Researcher: The target is the bacterial ribonuclease VapC: MFIDASALVAILCAETGYVTLADHLRSSGRPITSAFAIFETVMALSRKNGLSVEDGETEVRRFLVSAGIAIVAIADDESQAALAAHARFGKGRGHPAQLNMGDCFAYACARTHDVPLLFVGDDFPRTDIRLATV

The starting nanobody, numbered sequentially along its chain, is: EVQLVESGGGLVQPGGSLRLSCAASGFTLGDYLMSWVRQAPGKGLEWIGRIFFFGYDLYNPSLKSLVTISRDNSKNTLYLQMNSLRAEDTATYYCATVKPDSDGNEKEYWGQGTTVTVSS

Folding the sequences together gives this model.
Amino acid sequence: MFIDASALVAILCAETGYVTLADHLRSSGRPITSAFAIFETVMALSRKNGLSVEDGETEVRRFLVSAGIAIVAIADDESQAALAAHARFGKGRGHPAQLNMGDCFAYACARTHDVPLLFVGDDFPRTDIRLATV
Amino acid sequence: EVQLVESGGGLVQPGGSLRLSCAASGFTLGDYLMSWVRQAPGKGLEWIGRIFFFGYDLYNPSLKSLVTISRDNSKNTLYLQMNSLRAEDTATYYCATVKPDSDGNEKEYWGQGTTVTVSS
């Protein structure tokens, strides 16, 4: 299961619906995330909790270790999958999903590792990605 | 029936330390995110911190150096250790959780609180 930044933020900040996300994370045998998801999560913690970038990175990495979330590499296979995702579902492409760059790389990592995607929001359900919420 | 009962409050001198307890019944405390929150007289709620089912703890940055949250799953009990207490730490202290009810809707569960007074 690939854990998108939107799910990490919701769990860490105890946002509405976090219980369901935490239950999915608990039941995952091999949860994974990426460098882009870490970056996005740290930025969100800085805005929401007033953490410095350094303190936010420390907390996110502590959370990943405690939850057993592995960090997977973003390589050229992910770049190709992310570009394909952007061409079909990207912001400004006329598709209702309106994926930003981070979403495209979350999509790509989930596809190249053949795992479902854990997320918050309406964007990913409007794509063909396999979802962890079902 | 879900219940949370705080204890260990009282009168403490400035600079002192205190450990609060929150006994849970009707559910397994270790399966849920548990929070400590306080309310000073005449003020709003201030979150202190939370502990996750896998032991990760996250604190309000302004309180991080003063408090430690822990739990004992064998006693189904949550703890708040407070150190270097000051008059501004005088408050009612609550433990809380969010969990699904029987219909699957998320519901907030709160204890009744324990009062800490920091005074000479």

Modeller: None of these binders has been made or tested; all structures and binding effects are predictions.

Researcher: Evaluate Tyr32Trp + Phe53Glu in the nanobody: better binder, worse binder, or equivalent?

Modeller: A worse binder, by prediction. In the template, our best design so far, CDR1's Tyr32 only grazes target Arg26, while CDR2's Phe53 rests against target Ala22 and Arg26. The variant has no reliable pose. Losing the ring's packing may hurt, but the two mutations can't be separated.

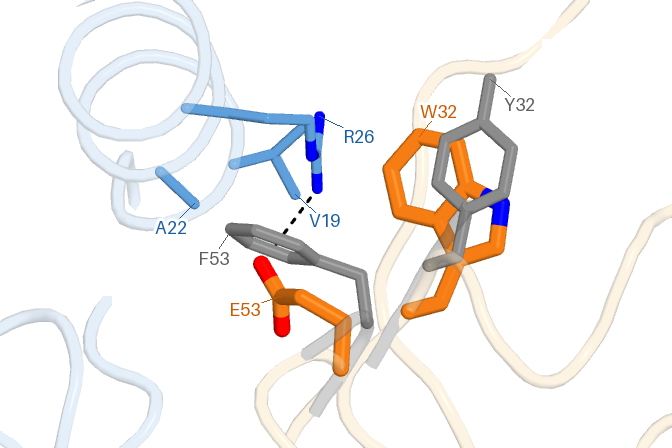
Phe53Glu and Tyr32Trp near target Val19, Ala22 and Arg26, with old side chains gray, new ones orange and target residues blue. Each close-up shows one of several predicted models, with close polar atoms joined by dashes; some don't hold up in repeat predictions, and the text doesn't count them.

Researcher: Is Phe53Lys + Pro100Ile an upgrade?

Modeller: No, a predicted downgrade. Pro100, in CDR3, lies against target Val19, and lysine at 53 would bring a positive charge near target Arg26. Repulsion is plausible, though the variant can't be placed with confidence.

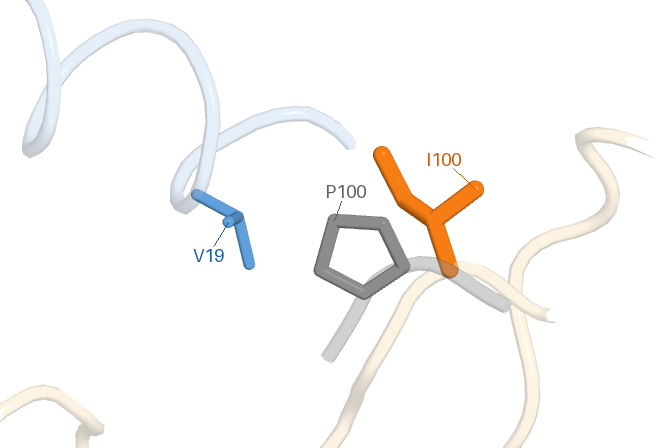
Pro100Ile, overlaid on the template's pose, beside target Val19.

Researcher: Rate Leu33Val + Phe52Pro + Phe53Tyr as positive, negative, or null for affinity.

Modeller: Negative, most likely, as modelled. The template's Leu33 touches target Ala14 and Tyr18, and its Phe52 covers a hydrophobic patch of target Ile11, Leu12 and Phe63. Proline could uncover that patch and distort CDR2, but no dependable pose shows it.

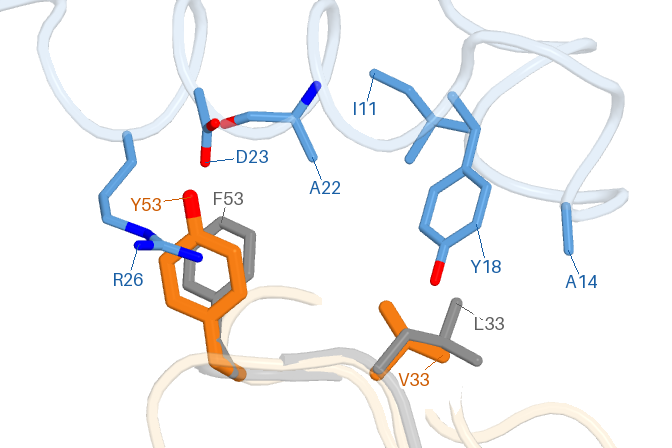
Leu33Val and Phe53Tyr, overlaid on the template's pose, near target Ala14, Tyr18, Ala22 and Arg26.

Researcher: Is binding impaired by Phe54Leu + Glu106Arg?

Modeller: Yes, it is predicted to be impaired. Binder Phe54 packs against target Phe63, Ser66 and Ala67, and CDR3's Glu106 hydrogen-bonds to the target backbone at Gly17 and Val19. Arginine's side chain can't accept such bonds and leucine offers less surface. Either could matter, and the new contacts are uncertain.

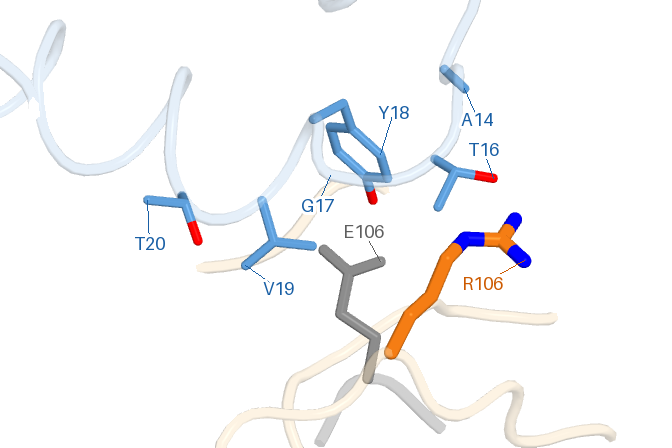
Glu106Arg, overlaid on the template's pose, near target Gly17, Tyr18 and Val19.

Researcher: Is Leu58Ile deleterious to binding of the target?

Modeller: No, it is computed to be about neutral, so the template stays. Leu58, in CDR2, leans on target Glu59, whereas isoleucine hardly reaches it. That contact seems to contribute little.

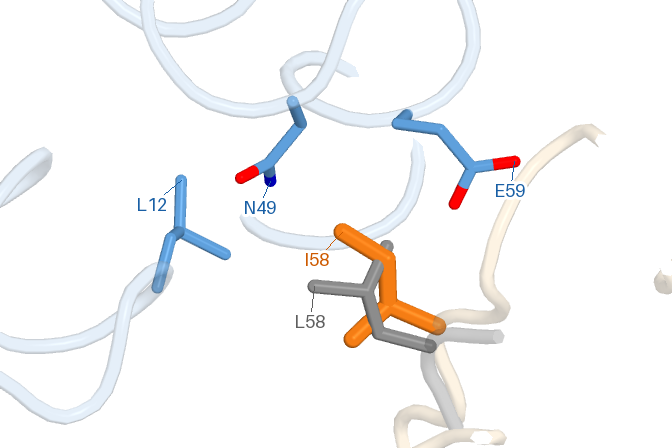
Leu58Ile with target Leu12, Asn49 and Glu59.

Researcher: Evaluate Asp31Trp + Asp57Gln: better, worse, or equivalent?

Modeller: Worse, in the prediction. Binder Asp31 makes a backbone hydrogen bond to target Arg26, and binder Asp57 makes both a backbone hydrogen bond and a salt bridge to target Arg62. Neutral glutamine can't keep the bridge, though tryptophan's bulk may also interfere. The variant's pose is unresolved.

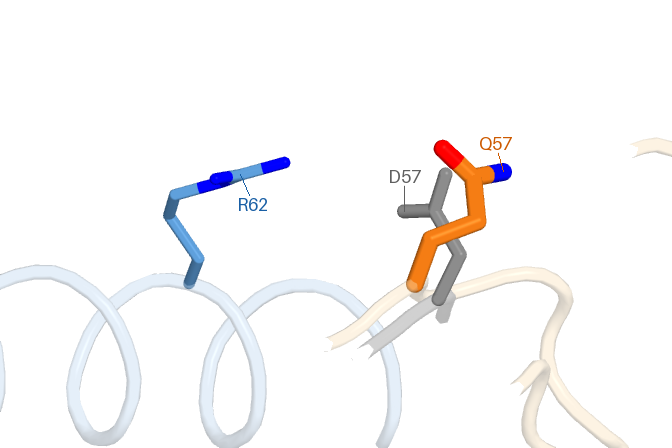
Asp57Gln beside target Arg62.

Researcher: Is Pro100Leu an upgrade?

Modeller: Yes, a large predicted upgrade, and it becomes the template. Leucine sits against target Val19 as proline does, and binder Glu106 gains a hydrogen bond to the backbone of target Tyr18. Leucine may fit this hydrophobic spot better while letting CDR3 settle against the start of the target helix.

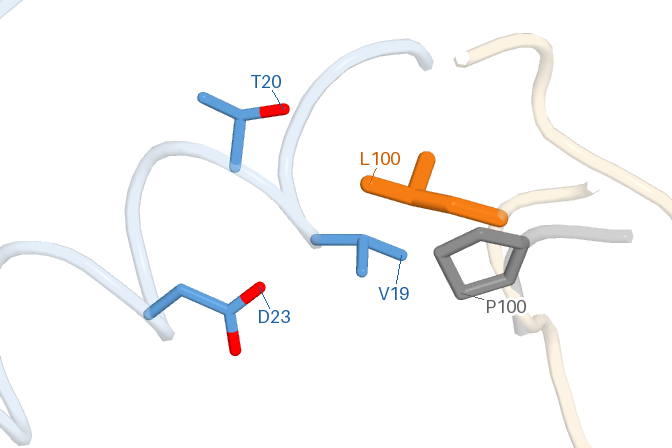
Pro100Leu with target Val19, Thr20 and Asp23.

Researcher: Rate Leu33Asp + Asp57Val + Lys107Met as positive, negative, or null.

Modeller: Strongly negative for predicted affinity. Binder position 33 goes from packing against target Tyr18 to skimming it. Val57 gives up the salt bridge and hydrogen bond to target Arg62, and position 107 has no lasting contact either way. Binder Arg50 gains a hydrogen bond to target Ile11's backbone, but binder Phe53 and Tyr56 lose target Ala22 and Leu12, respectively. The cost may be shared among these losses.

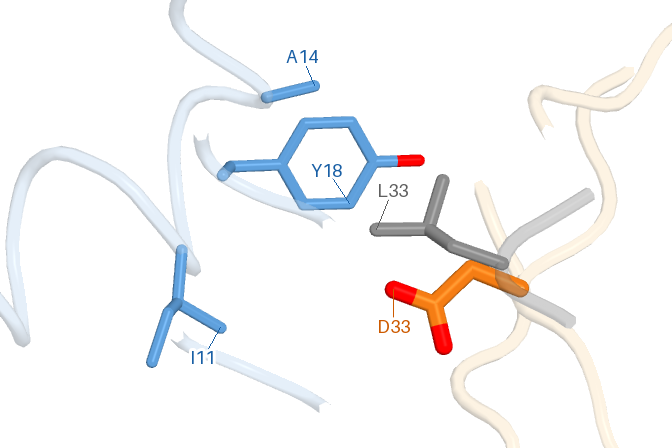
Leu33Asp with target Ile11, Ala14 and Tyr18.

Researcher: Is binding impaired by Phe54Thr?

Modeller: Yes, impaired in the model. Threonine adds a hydrogen bond to target Ser66 and still packs there and against target Ala67, but loses target Phe63. On this template, the new bond apparently doesn't make up for the ring.

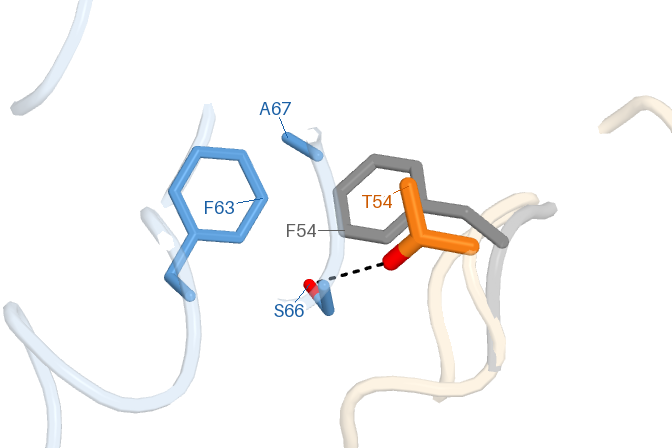
Phe54Thr with target Phe63, Ser66 and Ala67.

Researcher: Is Leu33Asp + Ser102Glu deleterious to binding?

Modeller: Yes, it is expected to be highly deleterious. Neither residue at binder position 102 holds a contact, and Asp33 just brushes target Tyr18. Packing also disappears between binder Phe52, Leu58 and Pro61 and target Leu12, Glu59 and Leu51, respectively, suggesting a wider loosening.

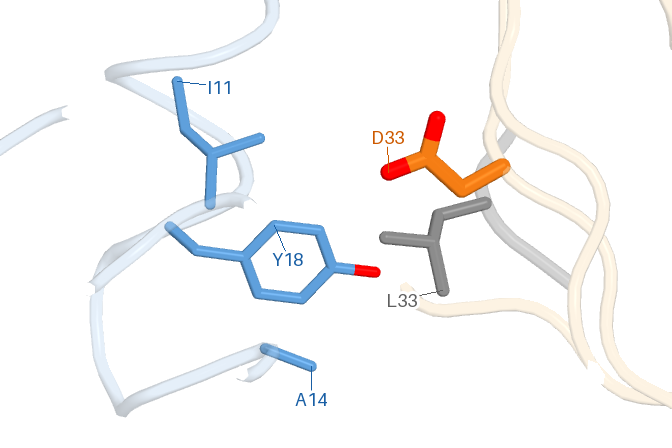
Leu33Asp near target Ile11, Ala14 and Tyr18.

Researcher: Evaluate Leu33Asp alone: better, worse, or equivalent?

Modeller: A far worse binder, as computed. Aspartate only skims target Tyr18 and Ala22, and the same packing by binder Phe52, Leu58 and Pro61 is lost. So Leu33Asp is enough to do the damage on this template, perhaps by shifting how the nanobody sits.

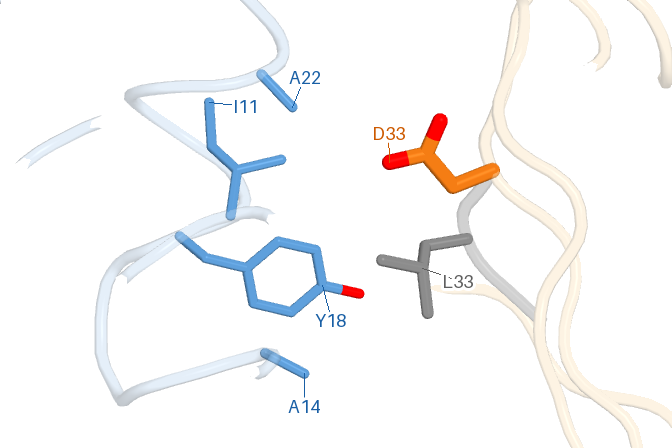
Leu33Asp with target Ile11, Ala14, Tyr18 and Ala22.

Researcher: Is Leu33Asp + Phe54Thr an upgrade?

Modeller: Yes, a predicted upgrade, although each mutation loses alone. Both enter the template. Asp33 still scarcely meets target Tyr18, but Thr54 now reaches target Phe63 as well as Ser66 and Ala67, hydrogen-bonding to the serine. Binder Asp31 gains packing against target Arg26, and binder Phe53 against target Leu25. Meanwhile, binder Tyr56 loses target Leu12 and its hydrogen bonds to target Glu59. The pair may allow a different seating, though the contacts don't fully explain the reversal.

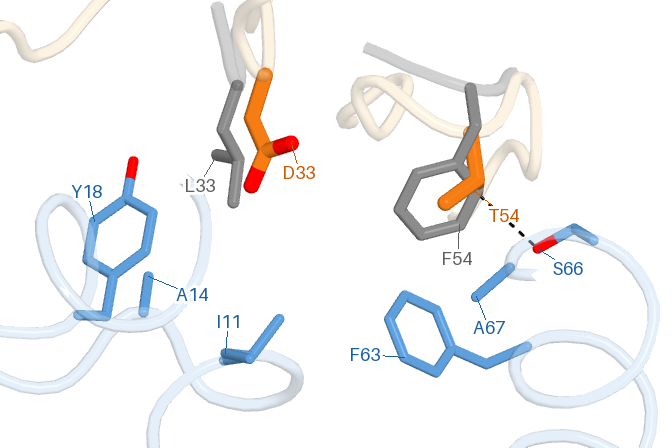
Phe54Thr and Leu33Asp with target Ala14, Tyr18, Phe63, Ser66 and Ala67.

Researcher: Rate Tyr56Ile + Leu58His + Leu100Tyr for affinity.

Modeller: Strongly negative, the prediction says, with no trustworthy pose. The template's Tyr56 lies across target Glu59, Arg62 and Phe63, its Leu58 meets target Glu59, and its Leu100 meets target Val19. Isoleucine may lack the reach, or tyrosine may crowd CDR3, but no single mutation can be blamed.

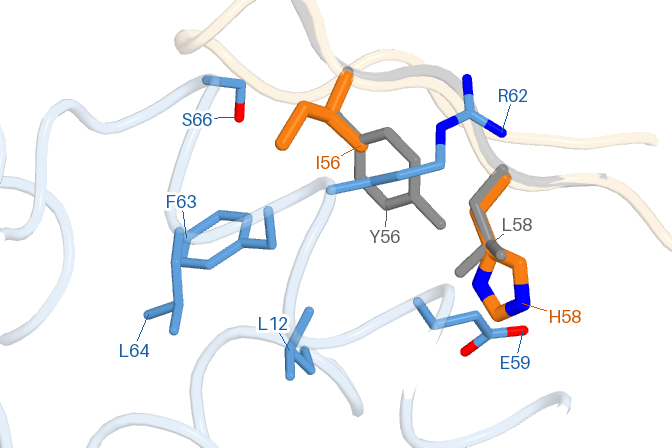
Tyr56Ile and Leu58His, overlaid on the template's pose, near target Glu59, Arg62 and Phe63.

Researcher: Is binding impaired by Asp31Phe + Thr54Met?

Modeller: Yes, predicted binding is severely impaired. The template's Asp31 now forms a salt bridge with target Arg26, and its Thr54 hydrogen-bonds to target Ser66. The nonpolar replacements would presumably forfeit both, though their placement is uncertain.

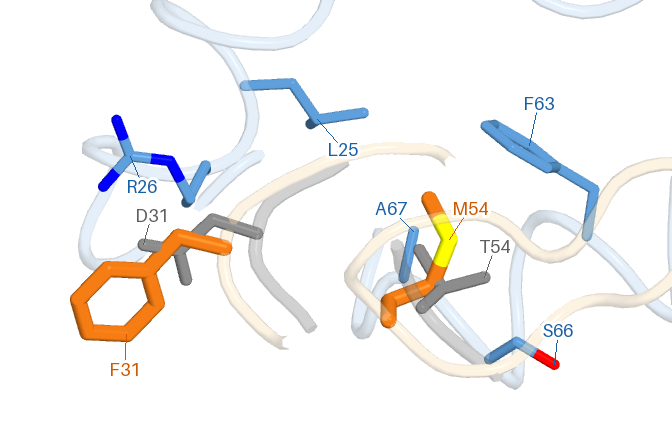
Thr54Met and Asp31Phe with target Arg26, Phe63, Ser66 and Ala67.

Researcher: Is Phe53Ile deleterious to binding?

Modeller: Yes, highly deleterious as modelled. Phe53 spans target Ala22, Leu25 and Arg26 along one helix face, and with isoleucine no convincing pose emerges. Hydrophobicity alone seems insufficient here; the site probably needs a broad, flat ring.

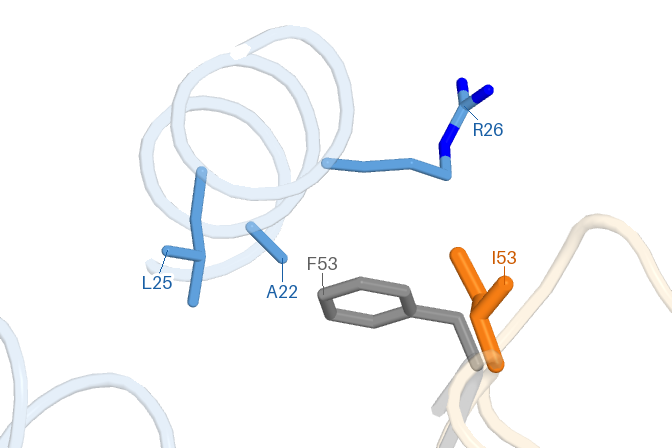
Phe53Ile with target Ala22, Leu25 and Arg26.

Researcher: Evaluate Phe52Val + Tyr56Phe + Val98Leu: better, worse, or equivalent?

Modeller: Far worse, by prediction. Val52 loses target Ile11 and Leu12 and only grazes target Phe63. Binder Phe56 adds target Leu12, binder Leu98 keeps target Val19 and adds Tyr18, and binder Asp33 also packs against that tyrosine. Since the other positions gain contacts, the missing ring at 52 is the likeliest cause, though it isn't isolated.

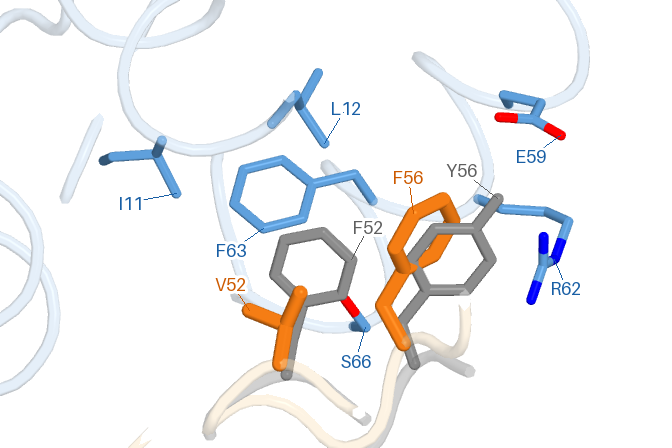
Tyr56Phe and Phe52Val with target Ile11, Leu12, Glu59, Arg62 and Phe63.

Researcher: Is Phe53Trp + Tyr56Met + Lys99Leu an upgrade?

Modeller: Yes, a computed upgrade, and all three join the template. Trp53 keeps target Ala22, Leu25 and Arg26 and extends to target Ile11 and Phe63. Met56 preserves the packing against target Glu59, Arg62 and Phe63, and binder Asp57 gains a backbone hydrogen bond to that arginine. Leu99 loses lysine's faint touch on target Val19. The larger ring bridging target helices is an attractive explanation, but the credit belongs to the set.

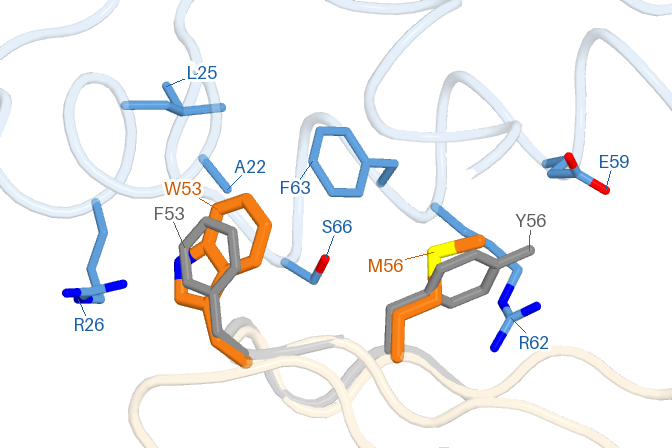
Phe53Trp and Tyr56Met with target Ala22, Leu25, Arg26, Glu59, Arg62 and Phe63.

Researcher: Rate Thr54Tyr + Leu100Phe as positive, negative, or null.

Modeller: Most likely strongly negative for modelled affinity. Bulky rings replace Thr54, which hydrogen-bonds to target Ser66 and touches target Ala67, and Leu100, which rests on target Val19. Either site may be overcrowded, but there is no reliable pose to check.

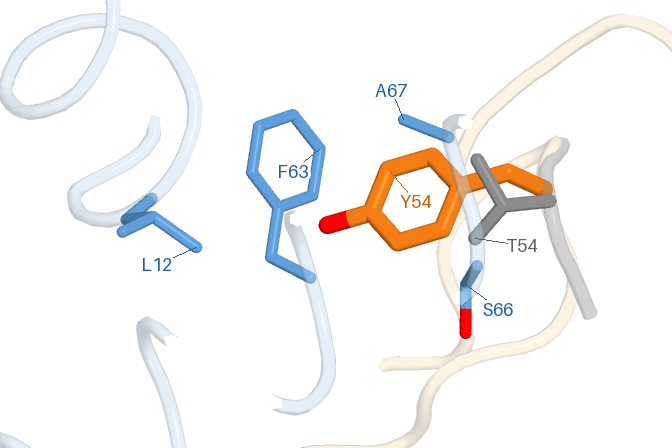
Thr54Tyr with target Leu12, Phe63, Ser66 and Ala67.

Researcher: Which design ranks best overall?

Modeller: The one carrying Leu33Asp + Phe53Trp + Phe54Thr + Tyr56Met + Lys99Leu + Pro100Leu. It has a confidently modelled interface and is predicted to bind far better than the start.

Its sequence is: EVQLVESGGGLVQPGGSLRLSCAASGFTLGDYDMSWVRQAPGKGLEWIGRIFWTGMDLYNPSLKSLVTISRDNSKNTLYLQMNSLRAEDTATYYCATVLLDSDGNEKEYWGQGTTVTVSS

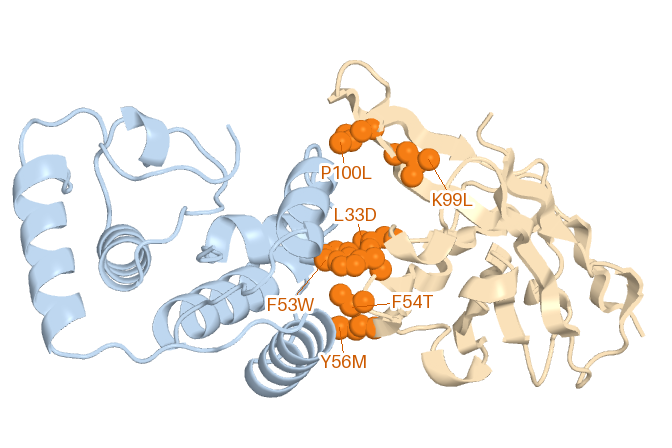
The whole final complex, with the target pale blue, the binder pale orange and side chains that differ from the start as orange spheres.

Researcher: What does this target want from a binder?

Modeller: The predictions favor an aromatic core in CDR2. Binder Phe52 covers target Ile11, Leu12 and Phe63, and binder Trp53 links that patch to target Ala22, Leu25 and Arg26. Alongside, a long side chain at 56, methionine or tyrosine, lies over target Glu59, Arg62 and Phe63. In CDR3, they favor leucine at 100, the clearest single gain, joining Val98 against target Val19.

Around that core, they favor keeping the binder's polar contacts: Asp31 with target Arg26, Asp57 with target Arg62, Arg50 with the target backbone at Ile11 and Leu12, and Glu106 with the target backbone from Gly17 to Val19. Binder Thr54, bonded to target Ser66, is favored together with binder Asp33, so those two mutations belong in a design as a pair.

The predictions argue against removing the ring at 53 or introducing Asp33 or Thr54 alone. Less firmly, because the mutations come in groups, they also disfavor shrinking Phe52, replacing the acidic residues at 31, 57 and 106, and putting an aromatic ring at 100.